# Substitutions in a nanobody modelled against an Xre/MbcA/ParS-like antitoxin

The starting design was a 122-residue nanobody (VHH) directed at an antitoxin Xre/MbcA/ParS-like toxin-binding domain-containing protein from Phyllobacteriaceae. The target sequence may represent one domain of that protein.

Target: MTVRAETAVINSLKSSGFTLPEITRLVVSKRSLERRQQNREPLSATESDRALRLSRIHDHAVRVFGSAEKANRWLRKPSRALDGVVPLDLLASETGAHIVDSELHAIDHGMFA

Starting nanobody: QVQLQESGGGSVQPGGSLTLSCAASGYTDNILKTGWFRQAPGKENEGVAAISSASGSTTYADSVKGRFTISRDNAKDTVYLRMNSLKPEDTAIYYCASEVFDEDINGKVTYWGQGTQVTVSS

Backbone model:
Amino acid sequence: MTVRAETAVINSLKSSGFTLPEITRLVVSKRSLERRQQNREPLSATESDRALRLSRIHDHAVRVFGSAEKANRWLRKPSRALDGVVPLDLLASETGAHIVDSELHAIDHGMFA
Amino acid sequence: QVQLQESGGGSVQPGGSLTLSCAASGYTDNILKTGWFRQAPGKENEGVAAISSASGSTTYADSVKGRFTISRDNAKDTVYLRMNSLKPEDTAIYYCASEVFDEDINGKVTYWGQGTQVTVSS
Repeated sequence: MTVRAETAVINSLKSSGFTLPEITRLVVSKRSLERRQQNREPLSATESDRALRLSRIHDHAVRVFGSAEKANRWLRKPSRALDGVVPLDLLASETGAHIVDSELHAIDHGMFA
Repeated sequence: QVQLQESGGGSVQPGGSLTLSCAASGYTDNILKTGWFRQAPGKENEGVAAISSASGSTTYADSVKGRFTISRDNAKDTVYLRMNSLKPEDTAIYYCASEVFDEDINGKVTYWGQGTQVTVSS
């Protein structure tokens, strides 16, 4: 089953605190987004997966930190646990997203580990 | 950046009750989870109970389930461990620990209290 999200999902990402430059780096190029909006065309399957990836990671971070403000700060600052990598920069790939998701899990758990 | 002060320890007979307090001060807004650990003579440190700051969800060691209750007073930045039906096996130094999000490293750091003695003896 192929899932293609409407371009309106971009507004949802902005409401979550992602900037347009971040979205065009991580989800869909500026040129492609403009074309799809003009033509009322949905995002591609790959672009839709990237948008959903950002949404899932953001939702997880909000649950861990208790607020969107804290979650958005964490995503954009170098993390010592990630060897100085900015978590947002890892969201360009599924492997990087898994690393970010695992770190969020570790932050949320481990007191009795 | 965060200081923890335990209180409420003491001596009680088997079957007795005590309530431990862990008062946090400093930059407490970033506390993620607070818990109690204990160390009996000759034994390794053991997790007892923990409570999440965001969700309020709790975790207990099997050895204390049904007897101990952890709770949090958000207004006082204080976490409590109510210990009922105490047994000699509960004799230990009890430590409060908080996992705190440290924005300088963008990561988790653990702070420990100094400990409070609980003695359960006939």

Residues are numbered sequentially along each chain, without an antibody numbering scheme. Every structure and outcome here was computed, and none was confirmed by experiment.

The nanobody's CDR3 lay along the target's helical F65 and W74 and the loop from K77 onward. There, binder F101 rested on both aromatic rings, E103 formed salt bridges with target R73 and K77, and N106 hydrogen-bonded to the target backbone. In CDR1, D29 paired with target K70. Binder K33, F37, A50, T59 and E99 gathered around the target's C-terminal M111 and F112.

## Round 1: A50L+I105Q

A50L+I105Q ranked lower than the starting design. In CDR2, A50 had sat against target M111 and F112, while I105 in CDR3 had leaned on target R80 and shared a backbone hydrogen bond with it. The variant could not be placed reliably. Leucine may have crowded the first site, or glutamine weakened the packing at the second.

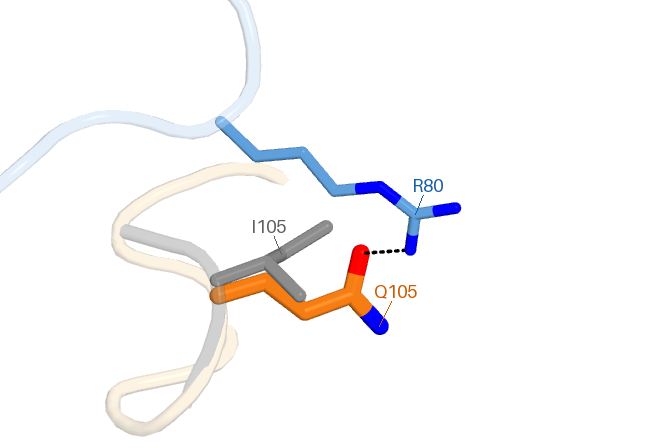
I105Q beside target R80, with the old side chain in gray, the new one in orange and target residues in blue. The close-ups each come from a single predicted structure, whose polar contacts are dashed; the description keeps to bonds found in a majority of the models.

## Round 2: N106V

The calculation disfavored N106V. The asparagine had nestled against target W74, K77, P78 and S79, with its side chain hydrogen-bonded to the backbone of W74 and K77. Valine has no polar group to do this, which may explain why the model found no dependable binding mode.

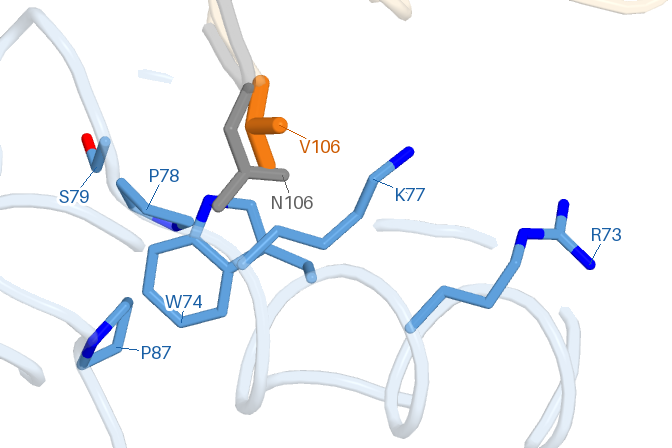
N106V, laid onto the earlier pose, with target R73, W74, K77, P78, S79 and P87.

## Round 3: G35R

Computed binding went down with G35R. This CDR1 glycine had only grazed target M111. The variant's position was uncertain, but a long, charged arginine probably needed more room than was available beside the target's hydrophobic tail.

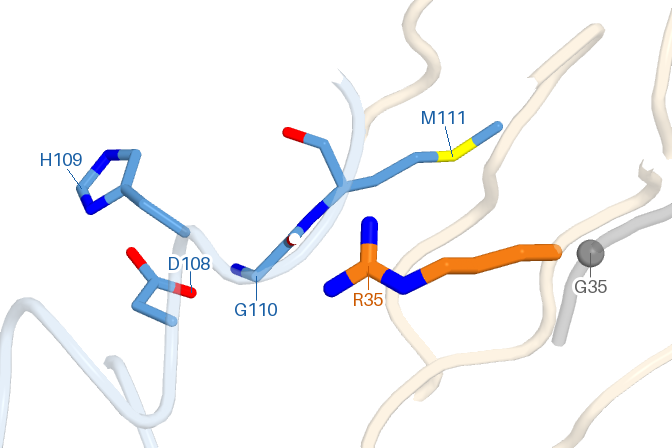
G35R near target D108, H109, G110 and M111.

## Round 4: D29S+I105L

D29S+I105L was expected to hurt binding. Serine lacks the charge with which D29 had paired with target K70, and leucine reshaped the side chain that had lain on target R80. With two changes and no reliable structure, the cause remained open.

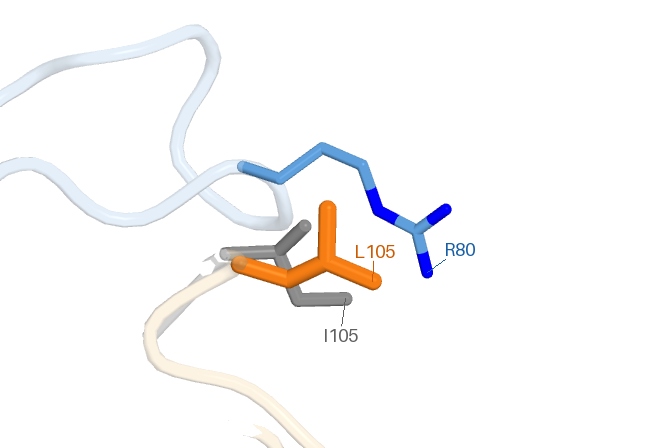
I105L beside target R80.

## Round 5: N30P+K108V

N30P+K108V left the ranking about where it was, and the pair was not kept. Proline in CDR1 brushed target K70, just as asparagine had. In CDR3, valine maintained the contact with target I107 but lost the lysine's hydrogen bond to the backbone of target A106. That bond seemed dispensable, unless the proline compensated.

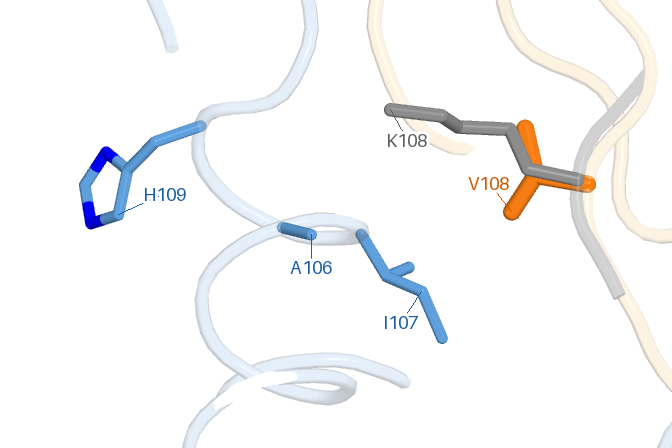
K108V with target A106, I107 and H109.

## Round 6: K33M+A50M+N106W

K33M+A50M+N106W ranked far lower. Methionine could not reproduce the hydrogen bond from K33 to the backbone of target D108. A50M added bulk beside target M111 and F112, and tryptophan replaced the compact amide that had gripped target W74 and K77. Any of these could have contributed, and no trustworthy complex emerged.

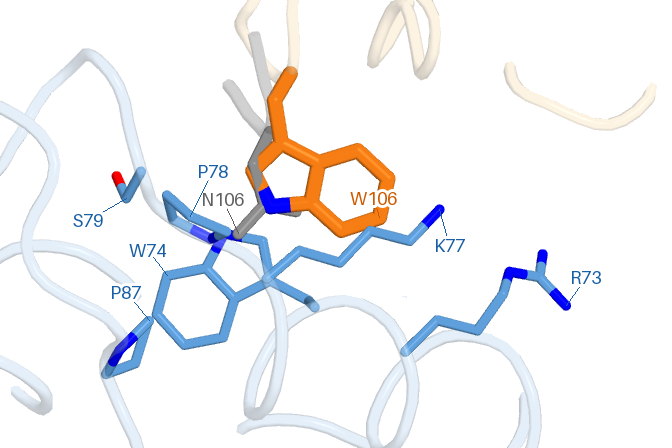
N106W with target R73, W74, K77, P78, S79 and P87.

## Round 7: A50S+N106L

A50S+N106L was disfavored by the calculation. Serine brought a hydroxyl to the nonpolar contact with target M111 and F112. Leucine is close to asparagine in size but cannot make its side-chain hydrogen bonds. The variant's placement was unresolved, and the loss could not be assigned to either substitution.

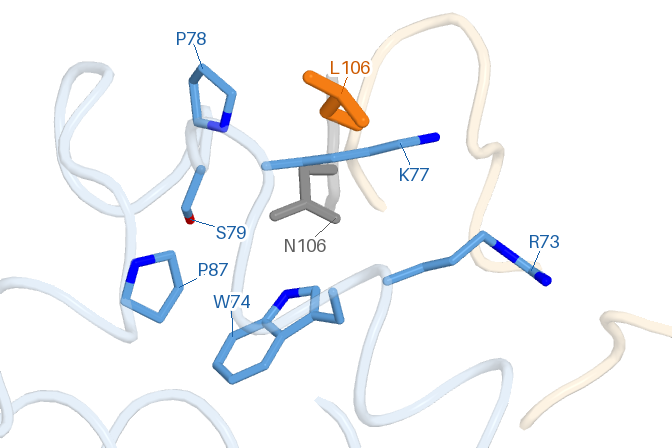
N106L with target R73, W74, K77, P78, S79 and P87.

## Round 8: N106F+K108V

With N106F+K108V, computed binding fell. The model could not settle where the nanobody sat. Because K108V had been tolerated alongside N30P, the likelier cause was phenylalanine, which offers no hydrogen bonds to the backbone of target W74 and K77.

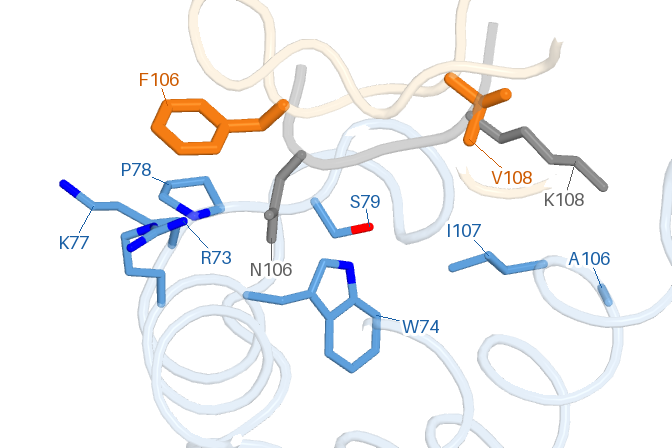
N106F+K108V with target R73, W74, K77, P78, S79, A106 and I107.

## Round 9: N106Y

N106Y ranked below the starting design, still the best design so far. It too lacked a reliable pose. Tyrosine can hydrogen-bond, but its hydroxyl sits at the far end of a large ring. The target backbone around W74 and K77 appeared to need a polar group at asparagine's short reach.

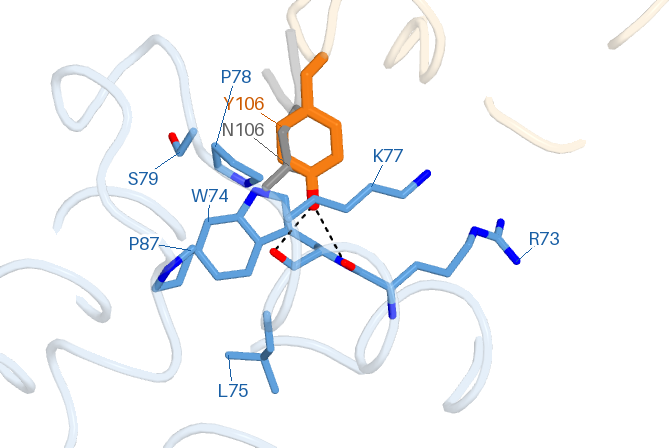
N106Y with target R73 through K77, P78, S79 and P87, omitting R76.

## Round 10: D29G+L32I+S57H

D29G+L32I+S57H ranked higher and became the best design so far. In CDR2, S57 had made no lasting contact, whereas histidine lay against target H109. Glycine gave up the salt bridge to target K70 but kept the backbone hydrogen bond. In CDR1, I32 lightly touched target F65 and I107, no longer reaching V64.

The nanobody also shifted. Its K33 exchanged a hydrogen bond to the backbone of target D108 for bonds to the backbone of H109 and G110, while binder S52 took up the D108 backbone. Both K33 and F37 stopped packing against target M111. The gain may have come from this new seating, and no single substitution could be credited.

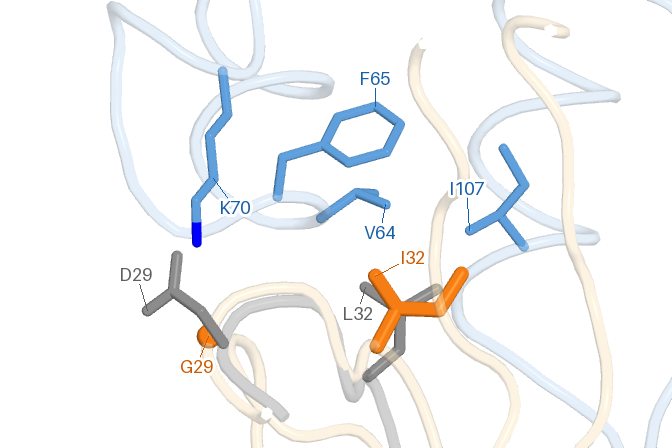
L32I and D29G with target V64, F65, K70 and I107.

## Round 11: S55L

Computed binding dropped sharply with S55L. The CDR2 serine had hydrogen-bonded to target D108. Leucine would put a bulky hydrocarbon next to that carboxylate and remove the bond, a plausible reason why no convincing complex was predicted.

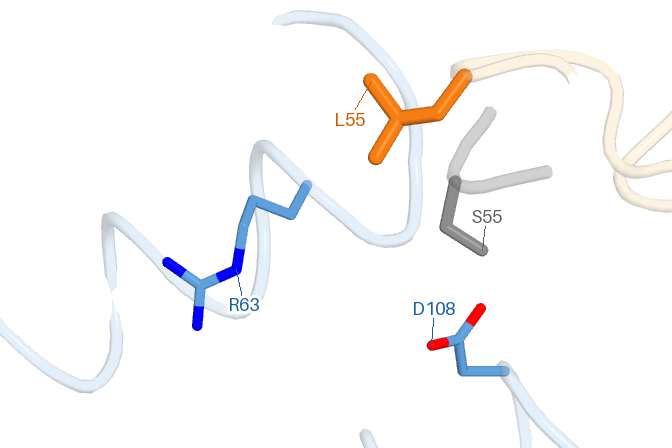
S55L near target R63 and D108.

## Round 12: E103Y

The calculation favored E103Y, and it was carried forward. Glutamate had made salt bridges with target R73 and K77, plus a backbone hydrogen bond to K77. Tyrosine lost these and instead packed among target F65, K70, R73 and W74. Two aromatic rings and the long stems of lysine and arginine make a good setting for another ring, which apparently outweighed the lost charge pairs. Elsewhere, binder N30 gained a hydrogen bond to target K70, and N106 drew away from target P78 and S79.

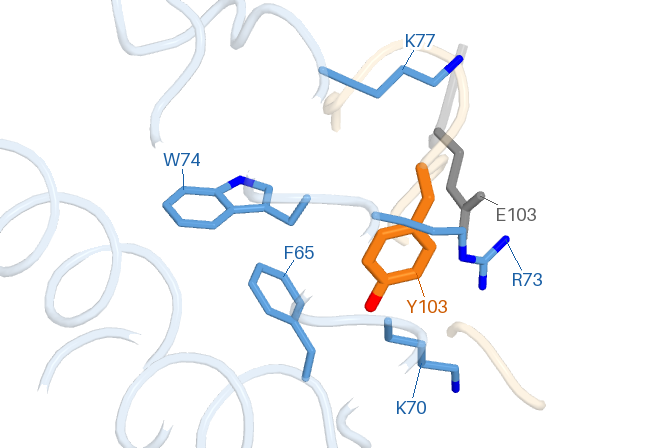
E103Y with target F65, K70, R73, W74 and K77.

## Round 13: G35A+S98R

G35A+S98R ranked far below the best design so far. Alanine pressed on target F112, which glycine had only skimmed, while binder A50 lost its contact with that ring. Arginine in CDR3 stayed as marginal to F112 as serine had been. Binder I105 and N106 even regained packing on target R80 and P78, respectively. The contacts did not explain so large a loss, although crowding near F112 was possible.

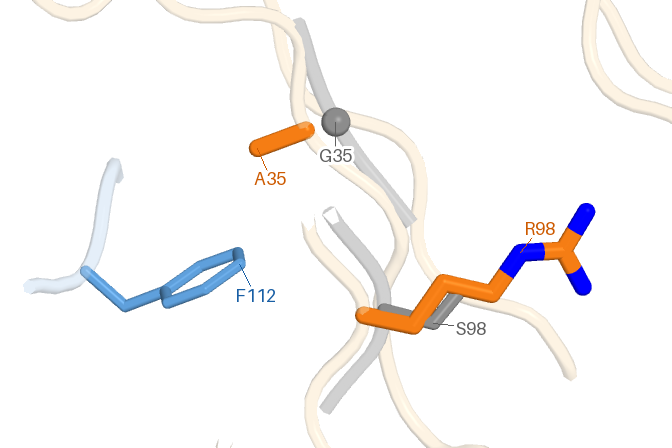
G35A+S98R beside target F112.

## Round 14: I32L

I32L, a return to the original residue, was expected to hurt binding. Isoleucine had only just reached target I107, whereas leucine packed on both F65 and I107. CDR3 also gained contacts with target K77 and R80. The extra contacts left the outcome unexplained, but this single change showed that the calculation preferred isoleucine in this background.

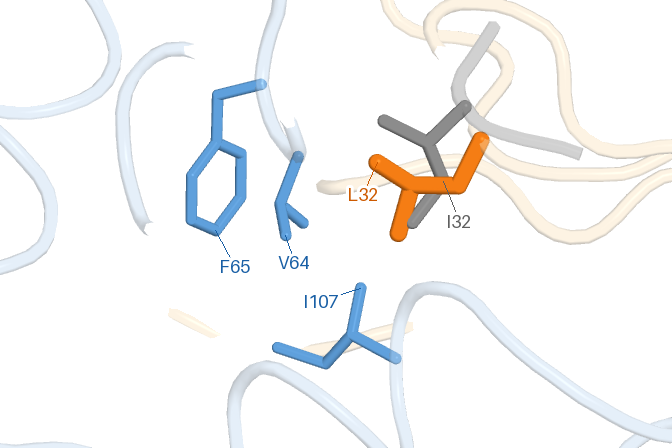
I32L with target V64, F65 and I107.

## Round 15: S52V+S55N+S98T

The calculation strongly disfavored S52V+S55N+S98T. Both CDR2 serines had hydrogen-bonded to the side chain of target D108, and S52 had also held its backbone. Valine removed one hydroxyl and asparagine changed the reach of the other donor, while threonine altered a peripheral contact with target F112. The variant had no dependable pose. Disruption around D108 was a reasonable guess, though it was not isolated.

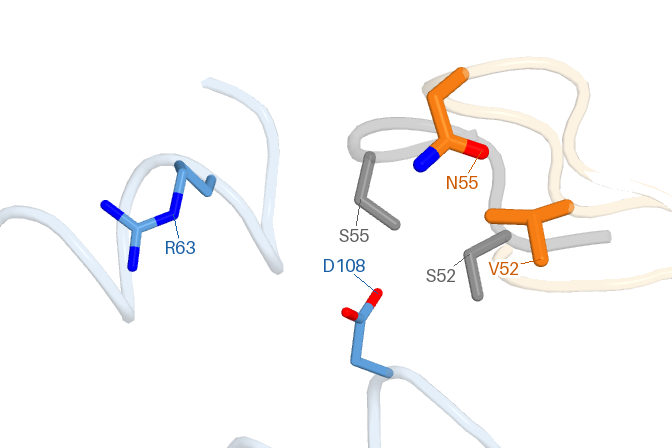
S52V and S55N near target R63 and D108.

## Round 16: G29D+K108P

Computed binding went up with G29D+K108P, and both substitutions were kept. Aspartate restored the salt bridge to target K70 while preserving the backbone hydrogen bond. Binder K108 had no persistent target contact by this stage, and neither did proline. The salt bridge was the visible gain, but proline may also have stiffened CDR3.

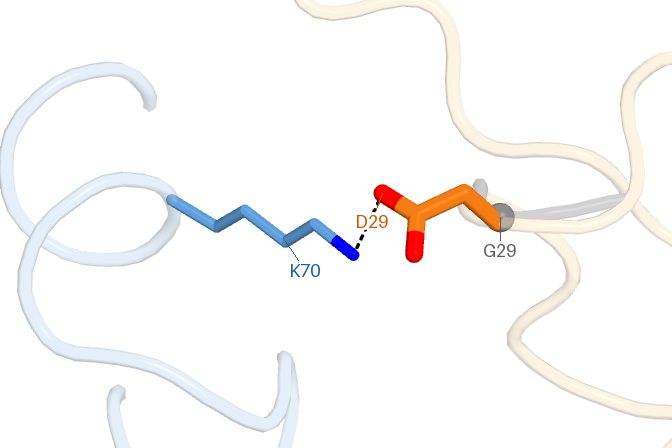
G29D beside target K70.

## Round 17: N30Y+H57Q+N106Y

N30Y+H57Q+N106Y ranked much lower than the best design so far. The variant put a large ring at the edge of target K70, removed the histidine that lay on target H109, and gave up the amide bonded to target W74 and K77. No reliable arrangement was found. N106Y had been disfavored on its own earlier, but the other two substitutions may have added to the loss.

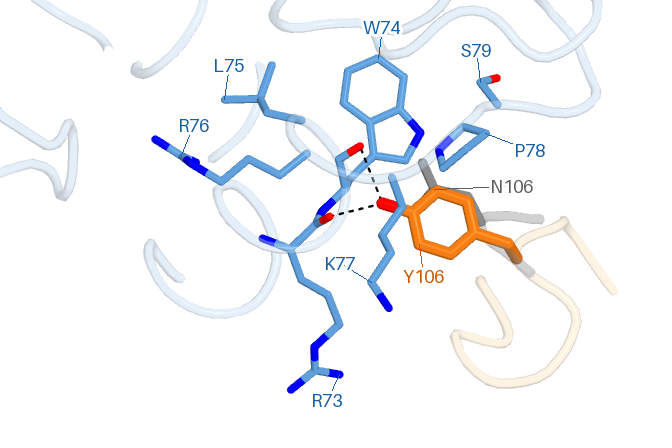
N106Y with target R73, W74, L75, R76, K77, P78 and S79.

## The best design overall

The design from round 16 was the best overall, ranking far above the start with a confidently predicted interface. It carried L32I+S57H+E103Y+K108P, with position 29 back at aspartate.

Final nanobody: QVQLQESGGGSVQPGGSLTLSCAASGYTDNIIKTGWFRQAPGKENEGVAAISSASGHTTYADSVKGRFTISRDNAKDTVYLRMNSLKPEDTAIYYCASEVFDYDINGPVTYWGQGTQVTVSS

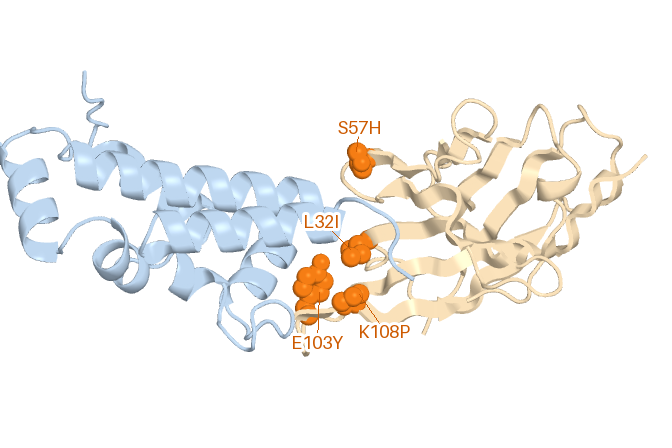
The final complex, with the target in pale blue, the binder in pale orange and side chains that differ from the start as orange spheres.

## What this target wants from a binder

The predictions favor aromatic side chains at binder positions 101 and 103, against target F65 and W74, with tyrosine preferred to glutamate at 103. Beside them, they favor asparagine at 106 to hydrogen-bond to the backbone of target W74 and K77. Every variant with an aliphatic or aromatic replacement there ranked lower.

Near the target's C-terminus, the favored design used small hydroxyl side chains at 52 and 55 for target D108, and lysine at 33 for the backbone of target I107, H109 and G110. Binder H57 lay on target H109, T59 held G110 and M111, and W112 met A113. Target F112 was enclosed by binder K33, F37, A97, E99 and T110. Aspartate at 29 suited target K70, although it was not essential, and isoleucine was preferred to leucine at 32.

The predictions argue against placing hydrophobic side chains on the target's D108 carboxylate or losing the short polar contact at binder 106. They also suggest keeping binder positions 35 and 50 small, although position 50 was only ever changed in combination.